User: The target is a DNA primase/nucleoside triphosphatase C-terminal domain-containing protein from Micrococcaceae, possibly just one domain of it.

Target sequence: MTMSDYSRFISDCIAADAGEDHGLTDDELYGVYISWCALRRQIPEPCKAFWAAMAKLGFDERRRINRRYVRPGLRMTGPAAVDYILASRASLA

Starting nanobody, numbered sequentially along the chain: QVQLQESGGGLVQAGGSLRLSCAASGRTSSLYAMGWFRQAPGKEREFVATVLWSDGSTVYADFVKGRFTLSRDNAKNMVYLQMNSLKPEDTAVYYCGAVLLDEYGPLSVDNAYWGQGTQVTVSS

Folding the sequences together gives this model.
């Protein structure tokens, strides 16, 4: 997977939150990436490679917000986020 | 809270067609997305198609592209899955899913809802 593929993931699935009231945990961000790959029938990269790519794209900051460590100013959006959310709910049922 | 009711499932011969419907009721003003997943016996639930409520954009799983069409009726809070050229491997329980988004919160698993499912059986 190339850096332009990771940039496409960000463009498809991640939006800026201007207020920085929210952020995404590691599990949420990687989970949406897994769903994005699944929708495209791609095998996801291992988490180490994924996090290296996120750092190169400028998403390596973590901040404590509301007692959680998150990558600040991000929210999930789009069809892969919907898939991630629905799949996570189904496994809890 | 939202409740989802699927309909339109049944038995059909290979090559045939079915149209599934899903009606949402309750807090439908907060709908963000609706869609279809399916689960065959012994398999995990898998994505079929979703539509974003704001602009109507749709995404399809590759295995159903070209055969299935997702549409919506905003006034009735309904989505429809038109399934054509059905194959025996399409046999599954089809579940309607919905994601709600309050104007003040992020998307989360707490905003996800599922219907009871409708059986689709495709005979050879």
């Amino acid at each position: 997977m190339t850096m332009s593929d990771y940039s496409r993931f960000i463009s498809d699935c991640i939006a800026a939150d201007a207020g920085e009231d929210h952020g995404l945990t590691d599990d949420e961000l990687y989970g949406v990436y897994i769903s994005w790959c699944a929708l495209r029938r791609q095998i996801p990269e291992p988490c180490k490679a994924f996090w290296a790519a996120m750092a190169k794209l400028g998403f390596d900051e973590r901040r404590r917000i509301n007692r959680r460590y998150v990558r600040p100013g991000l929210r999930m959006t789009g069809p892969a986020a919907v898939d991630y959310i629905l799949a996570s709910r189904a496994s809890l049922a | 809270q939202v409740q989802l009711q699927e309909s339109g499932g049944g038995l059909v011969q290979a090559g045939g067609s079915l149209r599934l419907s899903c009606a949402a009721s309750g807090r439908t003003s907060s709908l963000y997305a609706m869609g279809w997943f399916r689960q065959a016996p012994g398999k995990e639930r898998e994505f079929v198609a979703t539509v974003l409520w704001s602009d109507g954009s749709t995404v399809y799983a590759d295995f159903v592209k070209g055969r299935f069409t997702l549409s919506r009726d905003n006034a009735k809070n309904m989505v429809y899955l038109q399934m054509n050229s059905l194959k025996p491997e399409d046999t599954a329980v089809y579940y309607c899913g919905a994601v709600l988004l309050d104007e003040y919160g992020p998307l989360s698993v707490d905003n996800a809802y599922w219907g009871q499912g409708t059986q689709v059986t495709v005979s050879s």

Model: Every structure and binding outcome here is a computed prediction, not a laboratory measurement.

User: The binder's Tyr32, in CDR1, hydrogen-bonds to the target's Thr77 and Gly78 backbone and rests against Val82. Before I order Y32Q, does it hurt binding?

Model: Yes, predicted binding suffers, and the mutant has no reliable pose. Glutamine can hydrogen-bond, but probably cannot replace the ring lying against Val82. The starting sequence remains the working design.

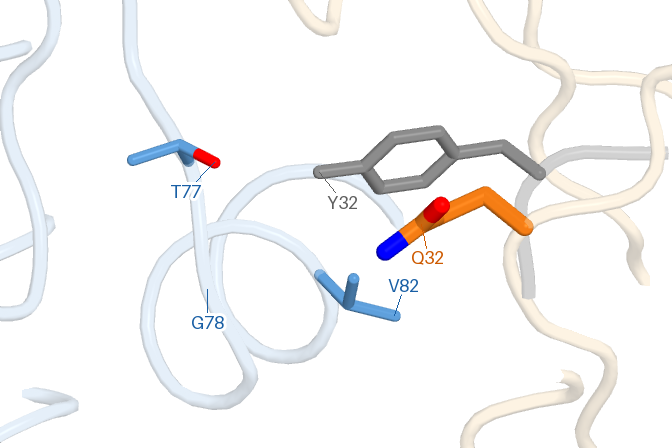
Y32Q beside the target's Thr77, Gly78 and Val82, with the old side chain gray, the new one orange and target residues blue. Each close-up shows one of several predicted models, with close polar atoms joined by dashes; the description keeps to bonds found in a majority of the models.

User: Val99, in the binder's CDR3, sits against Leu86 on a target helix. Would V99I be a step backward?

Model: Yes, modelled binding worsens, and the placement becomes uncertain. Isoleucine adds only one carbon, which suggests there is little spare room here.

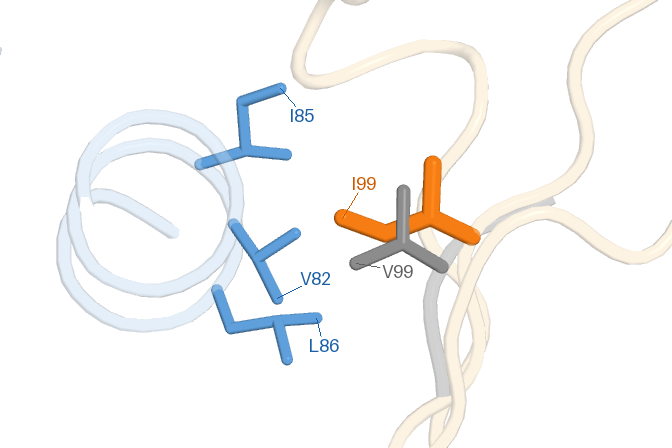
V99I with the target's Val82, Ile85 and Leu86.

User: Gly97, at the base of the binder's CDR3, just grazes the target's Leu86. Is G97L deleterious?

Model: Yes, it is predicted to be, and no dependable pose emerges. Leucine would suit Leu86 chemically, but this position may need glycine's small size or backbone freedom.

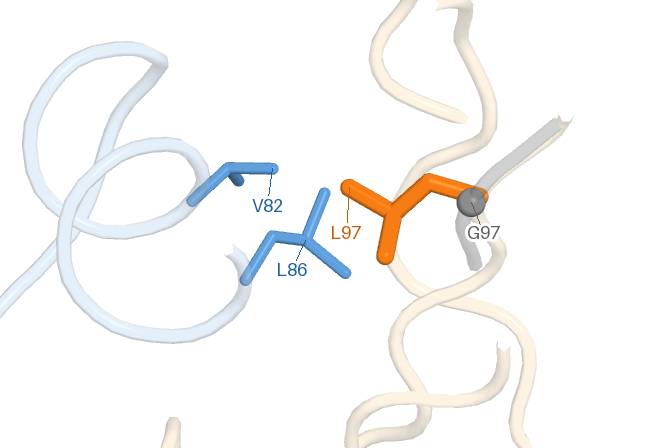
G97L laid onto the earlier design's pose, near the target's Val82 and Leu86.

User: The binder's Val109, in CDR3, touches the target's Ser88. Does the V109Y mutant hold on more tightly?

Model: Seemingly not; its predicted grip loosens, with no clear docking position. A large ring may fit poorly against the end of the target helix.

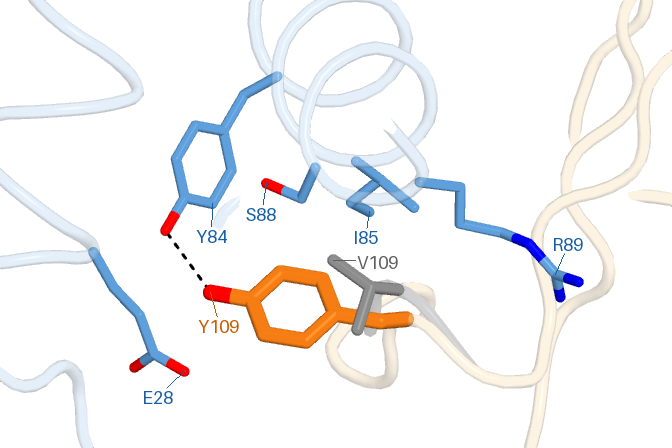
V109Y among the target's Glu28, Tyr84, Ile85, Ser88 and Arg89.

User: Back to the binder's Val99, against the target's Leu86. Before V99M goes on the order sheet, does it hurt binding?

Model: Yes, computed binding suffers, and the pose is unresolved. Methionine is hydrophobic and flexible but longer than valine, again pointing to limited space. The working design is still the starting one.

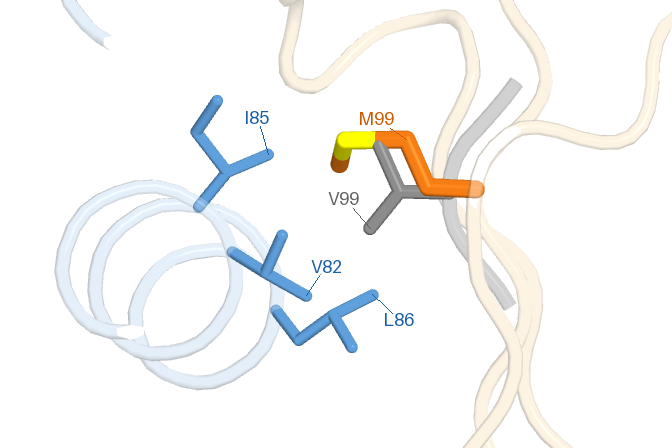
V99M with the target's Val82, Ile85 and Leu86.

User: The binder's Pro106, in CDR3, leans on His22 in a target loop. Would P106E be a step backward?

Model: No, it is a predicted step forward. Glu106 still touches His22, while the binder's Val109 gains the target's Tyr84 and Ile85, and its Asp110 forms a salt bridge with the target's Arg89. Removing proline's backbone constraint may let CDR3 settle better. This mutant becomes the working design.

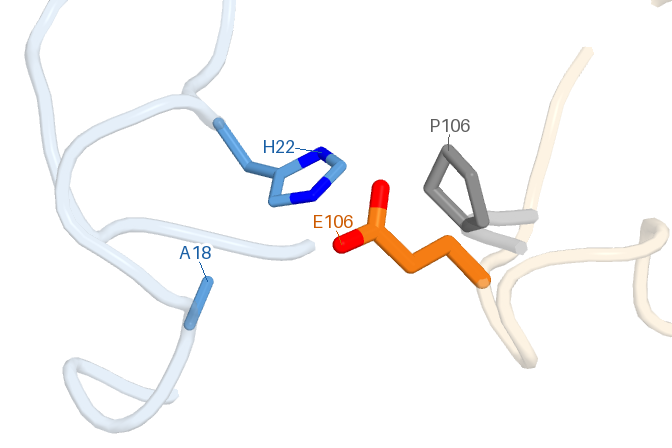
P106E near the target's Ala18 and His22.

User: The binder's Tyr32 still bonds to the target's Thr77 and Gly78 and covers Val82. Is Y32T deleterious?

Model: Yes, according to the prediction. Thr32 makes no lasting contact with the target, and the binder's Thr50 also loses Val82. Threonine has a hydroxyl, but is probably too short to reach tyrosine's partners.

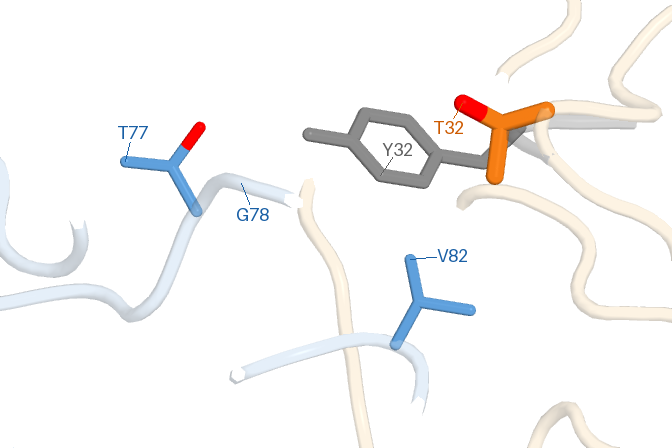
Y32T with the target's Thr77, Gly78 and Val82.

User: In the working design, Val99 nestles among the target's Val82, Ile85 and Leu86. Does the V99Y mutant hold on more tightly?

Model: Seemingly not; its modelled grip loosens greatly, and no trustworthy pose remains. A bulky ring probably cannot fit where these helix side chains already meet valine.

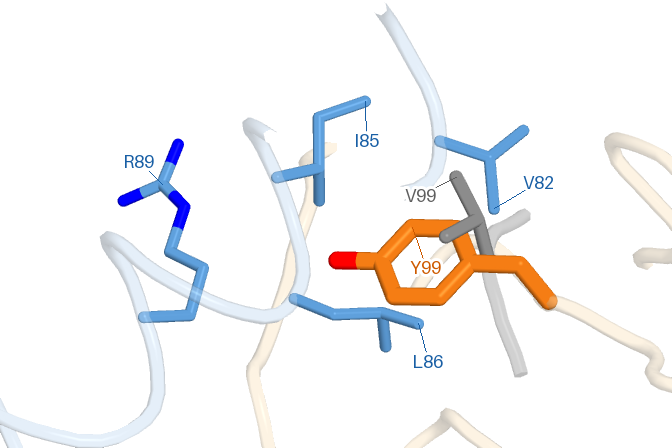
V99Y with the target's Val82, Ile85, Leu86 and Arg89.

User: The binder's Tyr113, at the end of CDR3, only brushes the target's Leu86. Before I order Y113D, does it hurt binding?

Model: No, it is predicted to be essentially neutral. Asp113 is just as peripheral, which may explain the tolerance. The binder's Asp110 trades its salt bridge to the target's Arg89 for a backbone hydrogen bond. The mutation is not kept.

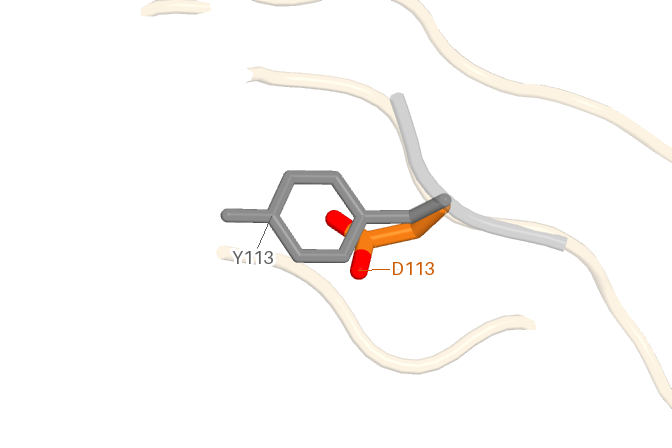
Y113D, with no target residue close enough to be drawn.

User: Would G97S, at the binder glycine that skims the target's Leu86, be a step backward?

Model: Yes, predicted binding worsens. Ser97 does press against Leu86, and the binder's Val109 reaches the target's Arg89. However, Val109 loses the target's Tyr84, and the binder's Thr50 loses Val82. Even a small side chain here may shift the fit.

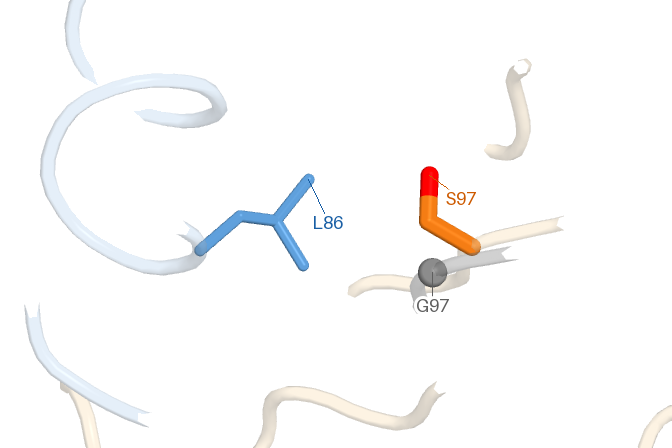
G97S beside the target's Leu86.

User: Is Y32N deleterious, given the binder tyrosine's contacts with the target's Thr77, Gly78 and Val82?

Model: Yes, severely so in the prediction, which cannot place the binder with confidence. Asparagine probably lacks both the reach for those hydrogen bonds and the surface to cover Val82.

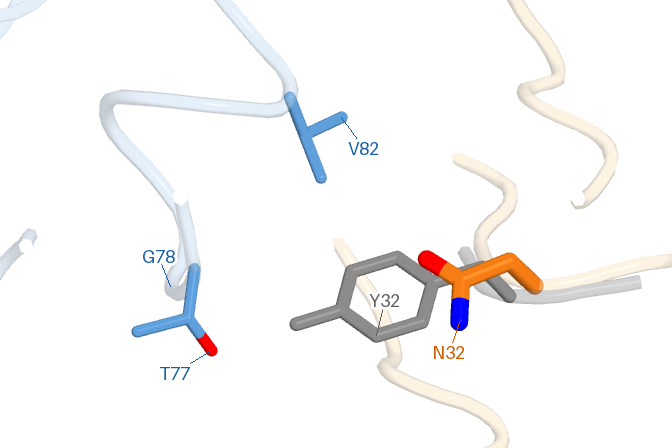
Y32N with the target's Thr77, Gly78 and Val82.

User: Next door in CDR1, Ala33 also touches the target's Val82. Does the A33W mutant hold on more tightly?

Model: Seemingly not; its computed grip is far looser, and it finds no convincing pose. Where a methyl group already reaches the helix, tryptophan likely holds the surfaces apart.

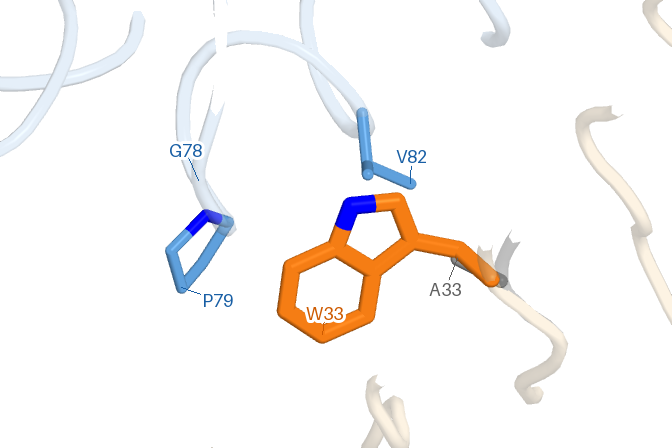
A33W near the target's Gly78, Pro79 and Val82.

User: Y32W would put a different ring where the binder's tyrosine meets the target's Thr77, Gly78 and Val82. Before I order it, does it hurt binding?

Model: Yes, predicted binding suffers. Trp32 lies against Thr77 and Val82 but loses tyrosine's hydrogen bonds, so a ring alone seems insufficient. Elsewhere, the binder's Glu106 and the backbone of its Ala112 gain hydrogen bonds to the target's His22 and Arg89, respectively, while its Asp62 loses the target's Arg41.

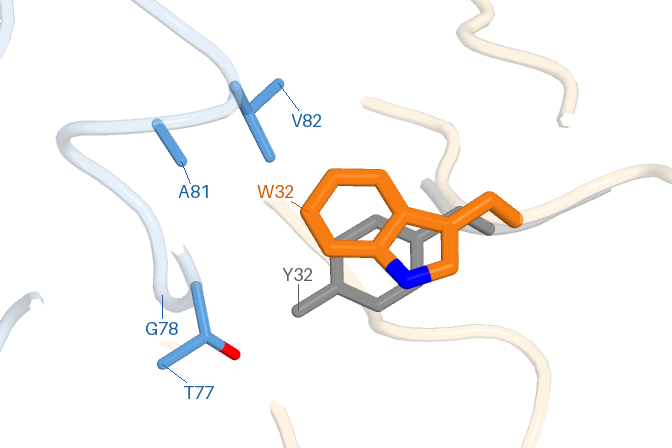
Y32W with the target's Thr77, Gly78, Ala81 and Val82.

User: Would V99F be a step backward for the binder valine lodged among the target's Val82, Ile85 and Leu86?

Model: Yes, a large one in the prediction, with no credible pose. Phenylalanine fares like tyrosine without having its hydroxyl, so bulk is the likely problem.

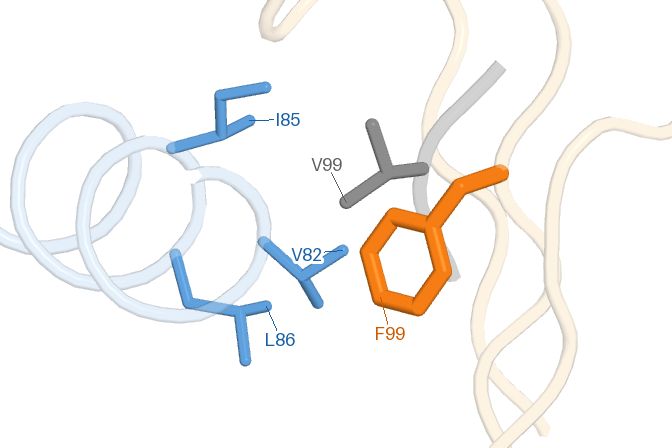
V99F with the target's Val82, Ile85 and Leu86.

User: The binder's Val109 now lies along the target's Tyr84, Ile85 and Ser88. Is V109T deleterious?

Model: No, it is neutral as modelled. Thr109 keeps the same partners. Threonine has nearly valine's shape, so given the tyrosine result, size seems to matter more than polarity. The working design keeps valine.

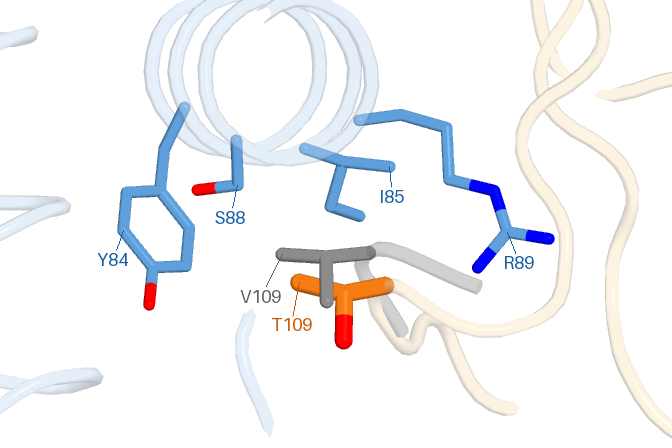
V109T with the target's Tyr84, Ile85, Ser88 and Arg89.

User: Asp110, in the binder's CDR3, forms the salt bridge with the target's Arg89. Does the D110S mutant hold on more tightly?

Model: Seemingly not; its predicted grip stays similar. Ser110 hardly reaches Arg89, but the binder's Ala112 backbone now hydrogen-bonds to it, and the binder's Val109 gains it while losing the target's Tyr84. The binder's Glu106 also bonds to the target's His22. These changes may compensate, or the bridge may contribute little. Asp110 stays.

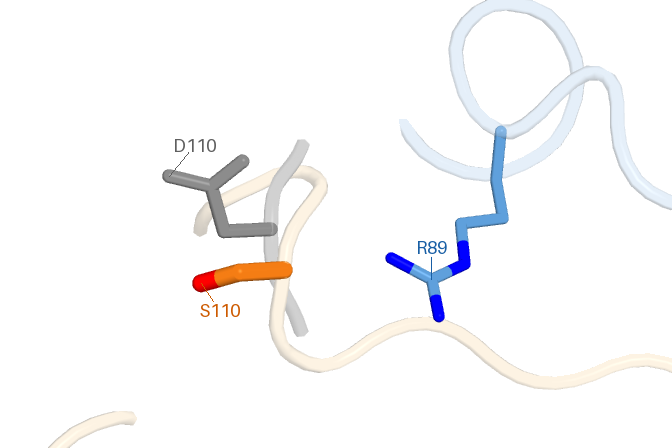
D110S beside the target's Arg89.

User: The binder's Ala112, in CDR3, contacts the target's Ile85, Leu86 and Arg89. Before I order A112G, does it hurt binding?

Model: No, it is actually predicted to help. Gly112 gives up that packing and hydrogen-bonds to Arg89 through its backbone. The binder's Glu106 gains a hydrogen bond to the target's His22, while its Val109 loses the target's Ile85 and its Asp110 loses the salt bridge. Glycine may let the loop sit more comfortably, though the contacts alone don't explain the gain, since similar bonds appeared with D110S. A112G joins P106E in the working design.

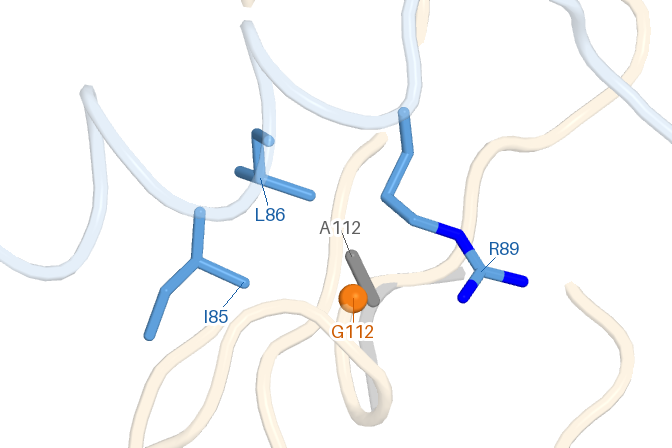
A112G with the target's Ile85, Leu86 and Arg89.

User: The binder's Glu106 now both touches and hydrogen-bonds to the target's His22. Would E106L be a step backward?

Model: No, a step forward in computed binding. Leu106 forgoes the hydrogen bond and rests against His22 and the target's Arg75. The binder's Tyr104 also reaches His22, and its Val109 backbone bonds to the target's Arg89. Like glutamate, leucine lifts proline's constraint, and it may better suit histidine's ring and arginine's hydrocarbon stem. The working design takes Leu106.

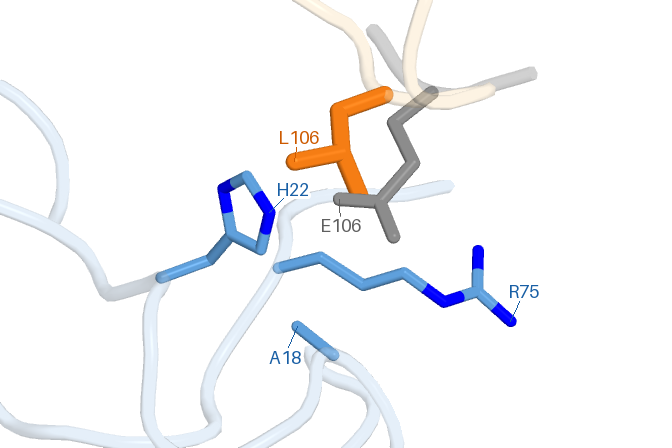
E106L near the target's Ala18, His22 and Arg75.

User: In this working design, Tyr32 bonds to the target's Gly78 backbone and touches Val82. Is Y32W deleterious here?

Model: Yes, and the predicted loss is large. Trp32 contacts the target's Thr77, Gly78 and Val82, but without the hydrogen bond. Tyrosine's placement of its hydroxyl probably matters, though the contacts don't show why the penalty is greater this time.

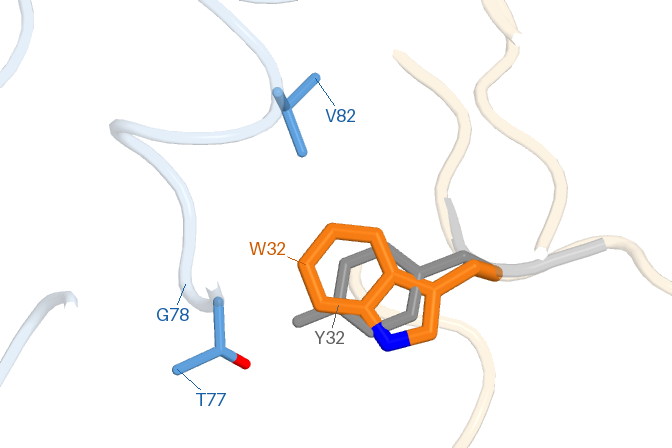
Y32W with the target's Thr77, Gly78 and Val82.

User: Which design comes out best, and what does this target want from a binder?

Model: The best carries P106L and A112G relative to the start. Its predicted binding is far better, although the modelled interface is only moderately confident.

Final sequence: QVQLQESGGGLVQAGGSLRLSCAASGRTSSLYAMGWFRQAPGKEREFVATVLWSDGSTVYADFVKGRFTLSRDNAKNMVYLQMNSLKPEDTAVYYCGAVLLDEYGLLSVDNGYWGQGTQVTVSS

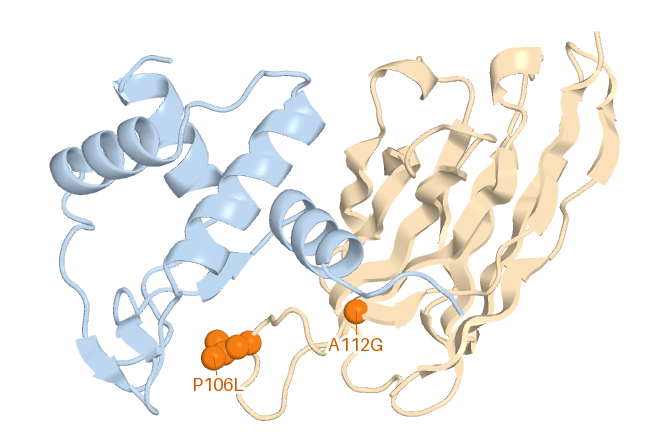
The final complex, with the target pale blue, the binder pale orange and side chains that differ from the start as orange spheres.

The predictions favor a close, largely hydrophobic fit around the target helix bearing Val82, Ile85 and Leu86. On the binder, that means valine at 99, alanine at 33 and glycine at 97, with tyrosine at 32 to cover Val82 and bond to the Gly78 backbone. The binder's Phe37, Leu107 and Trp114 also meet this helix, but are not varied here.

Further along CDR3, the predictions favor leucine at 106 against the target's His22 and Arg75, a compact valine or threonine at 109, and glycine at 112. The target's Arg89 is held by backbone hydrogen bonds from binder residues 109, 110 and 112, and a salt bridge to it appears dispensable. Position 113 tolerates aspartate. The changes to avoid, as predicted, are replacing the binder's Tyr32, restoring proline at 106, enlarging 33, 97 or 99, and putting a bulky ring at 109.